Student: Which surface does this minibinder cover on its target, the MepB protein from Paenimyroides?

Target: MTNDFQQIQLELSQLTDKNITNFATDAECLEYSGCSFKLDDLKVKFRQAKVTPKKVGLFVTLWQRNNENKTEPLSVNDPFDFYIIAAQQEDHFGFFIFSKDILSEKNILINSKKEGKRGFRVYPDWTETENNQATKTKAWQTNYFINCSQNNHIISEKLNNLLNKS

Starting binder: QEVDFEELEELLEELFEAIEQKDEEKAADIIEKIIKALGSKEQRYEILDRLMDRFKGDEAKPEMVVDLFIEVLDDYEEEEEEEEEENQ

In silico complex, binder last:
């Protein structure tokens, strides 16, 4: 099943009862269907993670061009509030809602202590991890994951809690 | 430099051919060989930037190659960390 950017964003708006504005596609992130938008006043970066052939979980990139036209990770100083990542595998569908704070805490963003990452692997709740490091990563990521096979009331409640906790 | 430049250039030529043929799995295998041939994180990112520049101007290719390199590099570095933990 192919995800439509606008369809996923409309679902997100309906589940949160918030308005989408300032939609823009990210021409340098077409492999991950990258875009940005505001959900009311919340600045969102959106990606659809990719299933990869050699490892469990899905992969997503989050990089930008610096002044030397080279790749660099995003930073705590970049203007966004949430990084939302859609995941789809066979009949399973869900999304992660990562705040800037948790991405910084996990050193995915450039911060005062660490250089950040240009991409990272995500593990939906339906993924069985195969090593200790993946299991630890899944454990913290699951706190930010919404499995869309759940009841819409449960989904809406968790989604609103994650968006309002920042 | 610790890098065998003849080996690296051969791998880069193979990578460019795989990209032209749209053989993503072969390209990923070649990227892993390039990463192993490079001794440092700094050298690996220099090659990433070189790939980005090489495909500049091609309509849909630079981001695909860059993103694939990032994926393979992340997987390789994670495997190195896991092996180090097991050997303690």
């Amino acid at each position: 099943m192919t995800n439509d950017f606008q369809q996923i964003q409309l679902e997100l708006s309906q589940l949160t009862d918030k308005n989408i504005t300032n939609f823009a596609t990210d021409a340098e992130c077409l492999e991950y269907s990258g875009c940005s938008f505001k959900l009311d006043d919340l600045k969102v970066k959106f990606r659809q993670a990719k299933v990869t052939p050699k490892k469990v979980g899905l992969f997503v990139t989050l990089w930008q061009r610096n002044n030397e036209n080279k790749t660099e990770p995003l930073s705590v100083n970049d203007p966004f509030d949430f990084y939302i990542i859609a995941a789809q595998q066979e009949d399973h569908f869900g999304f992660f809602i990562f705040s800037k704070d948790i991405l910084s805490e996990k050193n995915i963003l450039i911060n005062s202590k660490k250089e950040g990452k240009r991409g990272f692997r995500v593990y939906p709740d339906w993924t069985e991890t195969e090593n200790n490091q993946a299991t630890k990563t899944k454990a913290w990521q699951t706190n930010y994951f919404i499995n869309c096979s759940q009841n819409n009331h449960i989904i809406s409640e968790k989604l609103n809690n994650l968006l309002n906790k920042s | 430099q610790e890098v065998d430049f003849e080996e690296l250039e051969e791998l880069l030529e193979e990578l460019f051919e795989a990209i032209e043929q749209k053989d993503e799995e072969k390209a990923a295998d070649i990227i892993e060989k390039i990463i192993k041939a490079l001794g440092s994180k700094e050298q690996r990112y220099e090659i990433l930037d070189r790939l980005m520049d090489r495909f500049k101007g091609d309509e849909a290719k630079p981001e695909m190659v860059v993103d694939l390199f990032i994926e393979v590099l992340d997987d390789y570095e994670e495997e190195e960390e896991e092996e180090e933990e097991e050997n303690q």

Tutor: It covers strands bearing the target's F59, T61 and R121, and loops bearing Y32, W63 and several charged residues. The binder's fourth helix makes most of the contacts, helped by the second and third. Nothing here is measured: structures and effects on binding are all model predictions.

Student: What happens with K41E and V66F?

Tutor: Binder K41 has no steady partner, and V66 rests on target W63. The variant ranks about level with the start, which remains the working design. E41 grazes target E115, while F66 reaches target T61, W63, T71 and R118. Binder M52 loses target W63 and R65, so gains and losses may cancel.

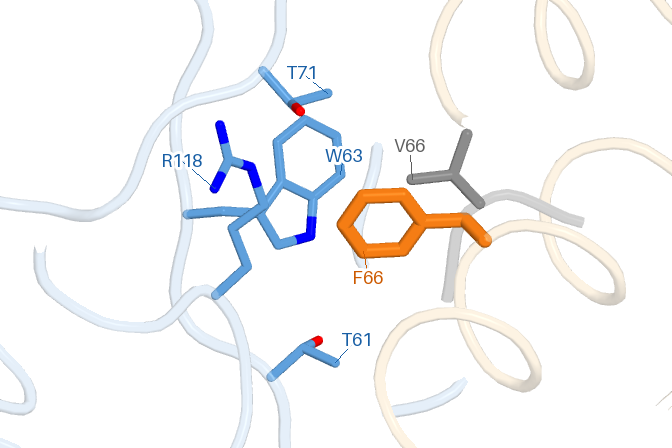
V66F beside target T61, W63, T71 and R118, with the old side chain gray, the new one orange and target residues blue. These views use one predicted model apiece and draw its polar contacts as dashes; the text goes by what most predictions agree on, which may be fewer bonds.

Student: And M64K with E82N?

Tutor: M64 lies against target E31, and E82 only brushes target N131 and Q133. The pair is predicted to be neutral and is dropped. K64 makes no salt bridge with E31, and N82 stays as marginal as the glutamate.

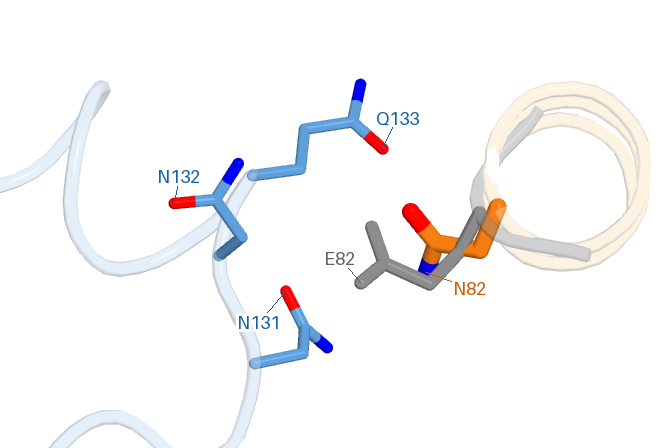
E82N with target N131, N132 and Q133.

Student: What about A28Y and D67F?

Tutor: A28 has no lasting contact; D67 sits against target Y32 and T61 and hydrogen-bonds to T61 and W63. This variant is predicted to stabilize the complex and becomes the working design. Y28 leans on target K54, and F67 nestles among target Y32, K50, F59, V60 and T61. A ring probably suits this largely nonpolar patch better than a charge that must shed water, though either mutation could contribute.

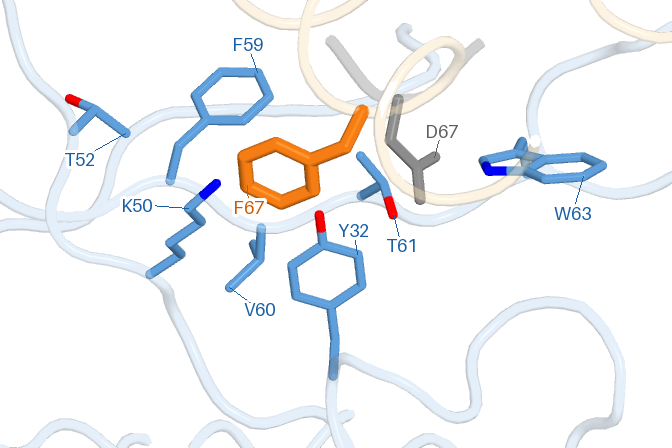
D67F among target Y32, K50, T52, F59, V60, T61 and W63.

Student: How do E25S and E82D fare?

Tutor: E25 now forms a salt bridge with target K54, while E82 skims N131 and Q133. The ranking hardly moves, so neither is kept. S25 hydrogen-bonds to K54, perhaps an adequate substitute, and D82 settles against Q133.

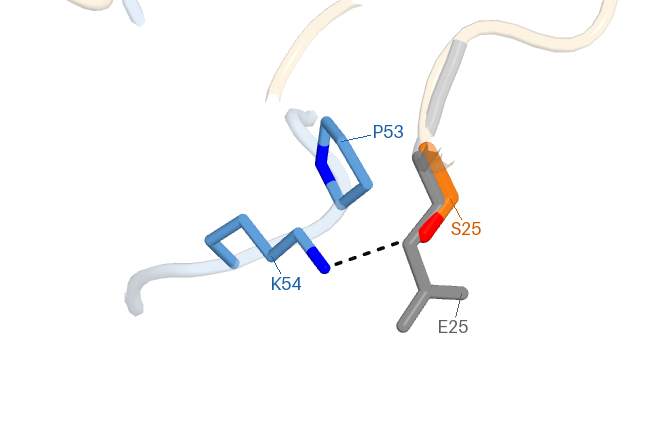
E25S near target P53 and K54.

Student: Suppose we combine D49Y, F67V and E71Y?

Tutor: D49 touches target K70 and hydrogen-bonds to T71, and F67 fills the patch beside target Y32. E71 contacts target T52 and F59 and pairs with R121. The combination ranks worse and is discarded. Y49 keeps only K70, V67 only Y32 and T61, and Y71 gains K50 and P53 but loses the salt bridge. Poorer filling and lost polar bonds are both plausible causes.

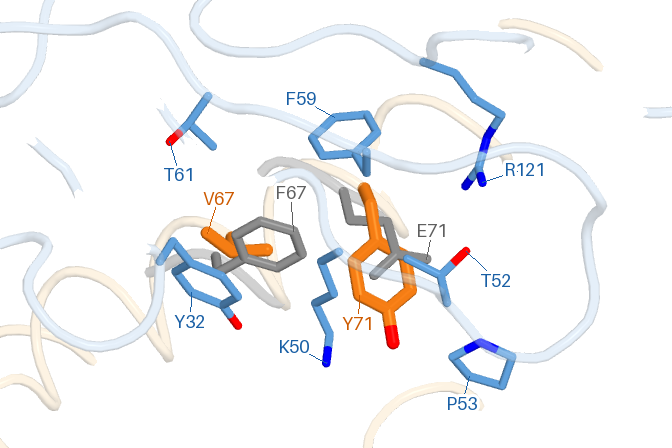
E71Y and F67V with target Y32, K50, T52, P53, F59, T61 and R121.

Student: What about E71K with E81A?

Tutor: E71 has that bridge to target R121, and E81 hardly reaches target Q133. The prediction is essentially unchanged, and so is the working design. A81 remains peripheral, and K71 still lies on target T52 and F59, although its charge now faces R121. That packing may matter more than the bridge.

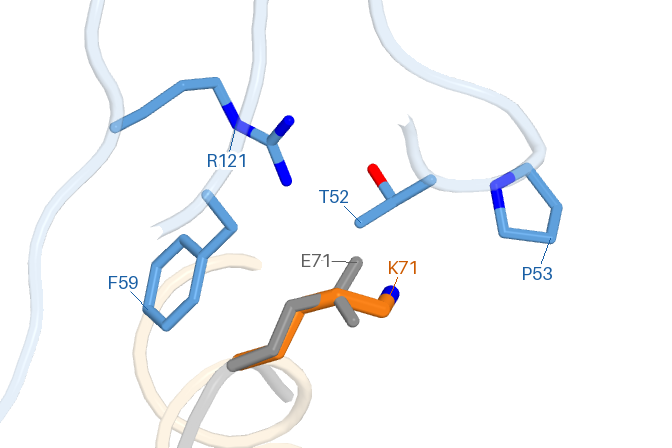
E71K beside target T52, P53, F59 and R121.

Student: And E59Q, D74Y and E78M?

Tutor: E59 has no steady partner. D74 touches target F59 and pairs with K117; E78 pairs with target K55 and touches Q133. Together the mutations come out ahead in the prediction, and all are carried forward. Y74 spreads across target F59, K117, F120 and R121, M78 keeps Q133, and Q59 makes no firm contact in this variant. Burying a ring against aromatics and long basic side chains may outweigh the lost bridges, but its share isn't isolated.

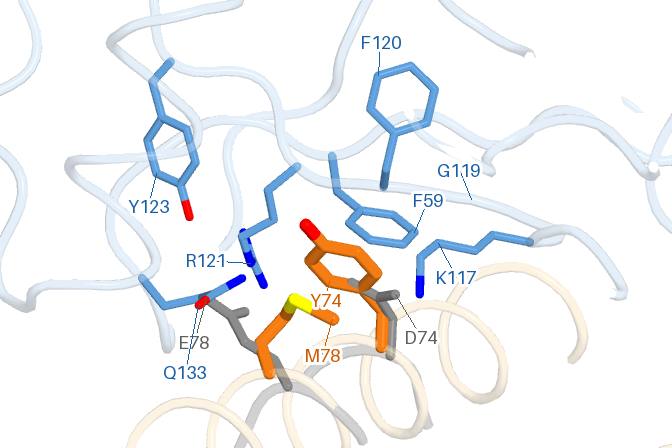
D74Y and E78M with target F59, K117, G119, F120, R121, Y123 and Q133.

Student: What do A60K and P62K do?

Tutor: Neither original residue holds on to the target. The pair is expected to help and joins the working design. K60 lies against target E31, and K62 forms a salt bridge with target E28, despite sitting near R65. Positive charge likely complements this acidic loop, though removing proline could also affect the helix.

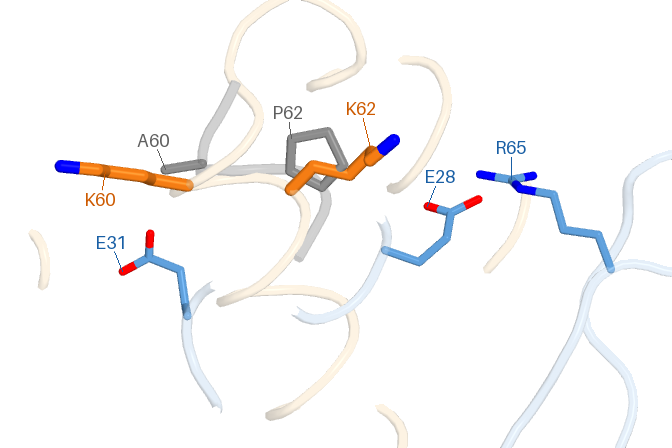
P62K and A60K near target E28, E31 and R65.

Student: How about E63N and E77R?

Tutor: E63 lies along target E28, C29 and E31, hydrogen-bonding to the backbone of L30 and E31, close to E31's like charge. E77 grazes target K117. The variant ranks about the same and is set aside. N63 bonds to target A27's backbone and to E31, while R77 only brushes E115. Relief from repulsion may be offset by binder Q59 and K60 losing contacts with that loop.

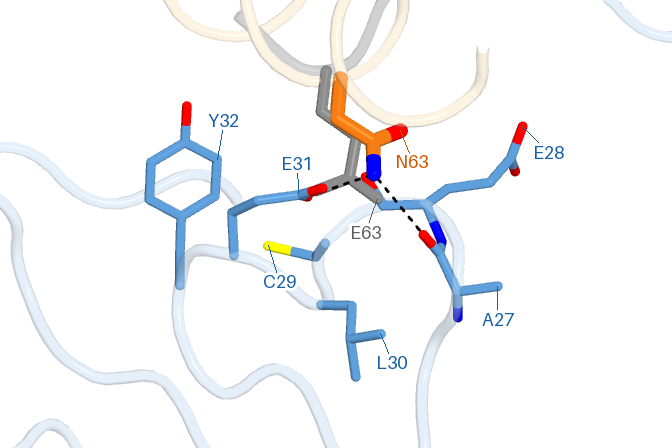
E63N along target A27, E28, C29, L30, E31 and Y32.

Student: And L12I, F16Y and V66A?

Tutor: L12 and F16, in the first helix, have no steady target contacts; V66 touches target W63. These mutations are predicted to be harmless, without earning a place. None of the new residues engages the target. Since variants with alanine or phenylalanine there both hold level, binder position 66 seems tolerant.

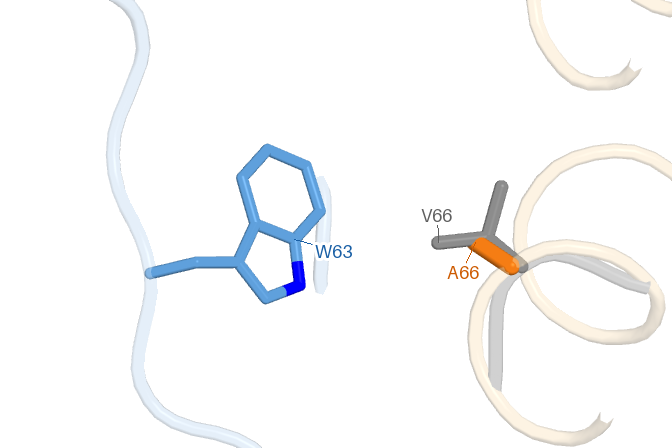
V66A beside target W63.

Student: What of E63Q with D75H?

Tutor: E63 grips the acidic loop's backbone, and D75 touches target K55 and pairs with R121. No real change is predicted, so the working design stands. Q63 bonds to the backbone of target A27, L30 and E31, and H75 keeps K55 while hydrogen-bonding to R121. Polar replacements apparently do much the same jobs.

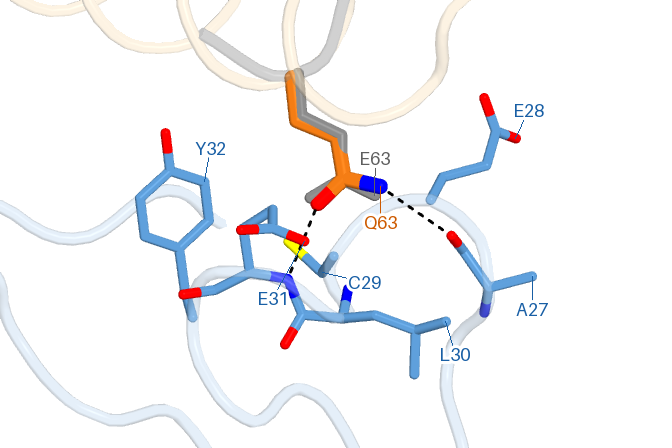
E63Q along target A27, E28, C29, L30, E31 and Y32.

Student: What happens with F67P and Y74N?

Tutor: F67 contacts target Y32, K50, F59 and T61; Y74 covers target F59, K117, F120 and R121. The pair is predicted to destabilize the complex and is rejected. P67 reaches only E31 and Y32, and N74 only F59. Losing both rings probably leaves these patches underfilled, and proline may distort the helix.

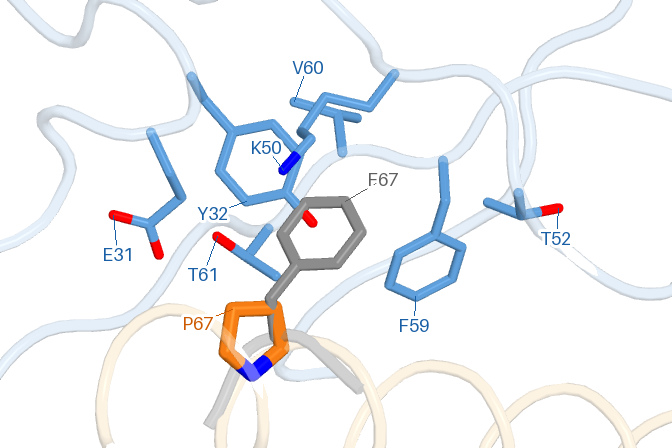
F67P with target E31, Y32, K50, T52, F59, V60 and T61.

Student: And M52I, Y74H and D75E?

Tutor: M52 rests on target W63 and T71, Y74 spans the patch around target F120, and D75 meets target K55 and R121. This variant falls behind in the prediction and isn't adopted. I52 just grazes R65 and T71, H74 retains only F59 and F120, and E75 preserves the aspartate's contacts. Thinner packing at binder position 52, 74 or both is the likely cost.

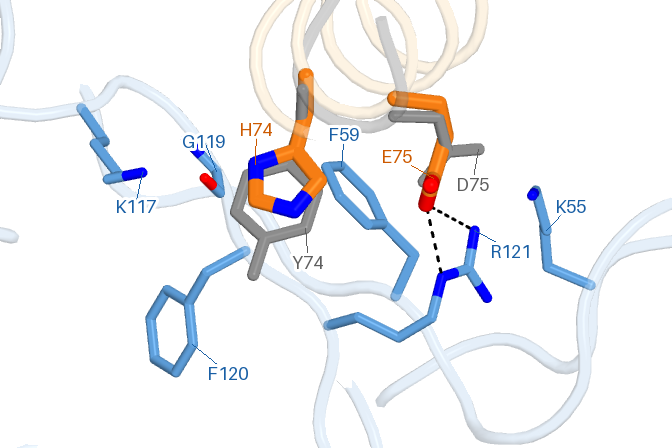
Y74H and D75E with target K55, F59, K117, G119, F120 and R121.

Student: How do A37L and M78Q compare?

Tutor: A37 has no steady contact, and M78 by now only skims target K117 and Q133. The variant ranks level and is left aside. L37 finds no partner, and Q78 is equally marginal, suggesting that methionine contributes little here.

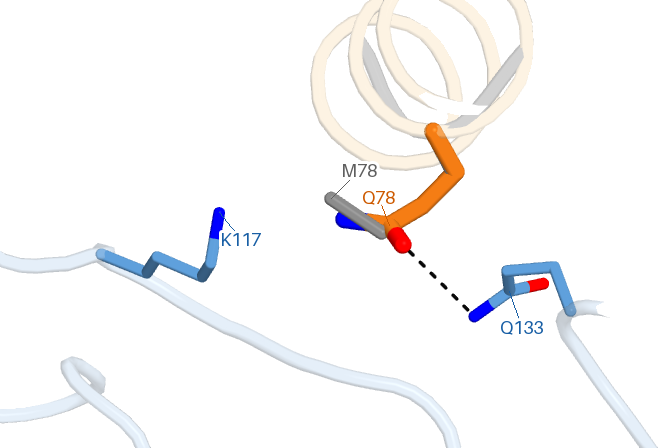
M78Q near target K117 and Q133.

Student: What about K41R and E71V?

Tutor: K41 now pairs with target E115; E71 touches target T52, F59 and R121, with a hydrogen bond and a salt bridge. The predicted effect is negligible, so neither stays. R41 keeps its bridge but nears target R118's positive charge. V71 retains just the packing on T52 and F59, again suggesting that the polar bonds are dispensable.

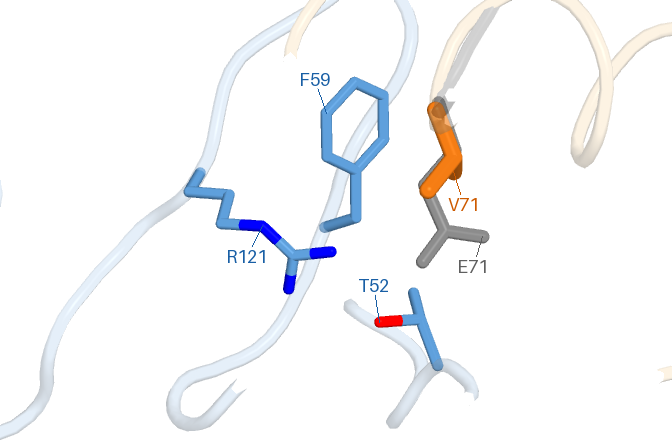
E71V beside target T52, F59 and R121.

Student: And E63I, F67K and Y74F?

Tutor: E63 bonds to the acidic loop's backbone, while F67 and Y74 flank target F59. The variant ranks far worse and is discarded. I63 touches only target E31, losing those bonds. K67 pairs with E31 but leaves F59 and T61 and approaches target K50's like charge. F74 keeps the tyrosine's partners, so suspicion falls mainly on the other two mutations.

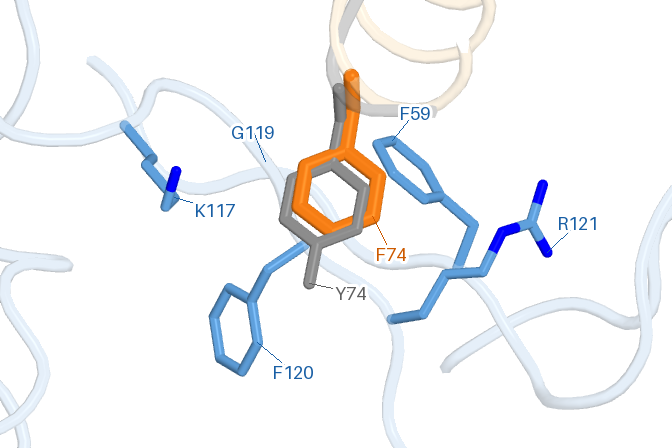
Y74F among target F59, K117, G119, F120 and R121.

Student: Which design is best overall?

Tutor: The one carrying A28Y, E59Q, A60K, P62K, D67F, D74Y and E78M. It ranks far better than the start, with a confidently predicted interface.

Final binder: QEVDFEELEELLEELFEAIEQKDEEKAYDIIEKIIKALGSKEQRYEILDRLMDRFKGDQKKKEMVVFLFIEVLYDYEMEEEEEEEENQ

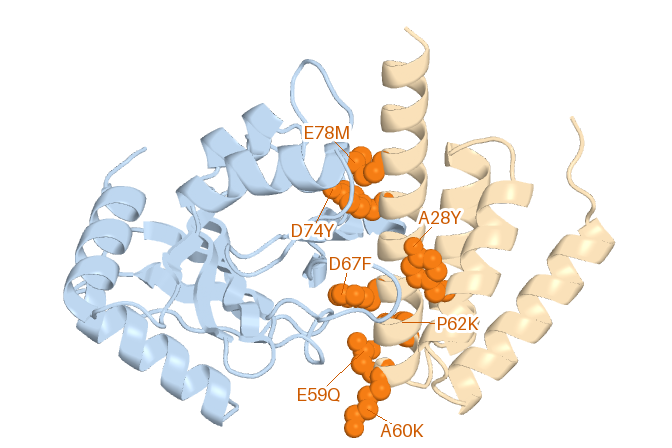
The final complex, with the target pale blue, the binder pale orange and side chains that differ from the start as orange spheres.

Student: So what does this target want from a binder?

Tutor: The predictions favor large aromatic side chains at binder positions 67 and 74, on either side of target F59, with the unchanged I70 packed between them. At the target's acidic loop, they favor lysines at binder positions 60 and 62 and a polar residue at 63 that can bond to the backbone. Binder M52 on target W63 and Y28 on target K54 also look worth keeping, while binder positions 66, 71, 78 and 82 appear forgiving.

The models argue against small, charged or helix-breaking residues at 67, smaller polar ones at 74, and a nonpolar one at 63. Because the mutations come in groups, these assignments remain inferences, but filling the surface around target F59 appears to matter more than preserving every salt bridge.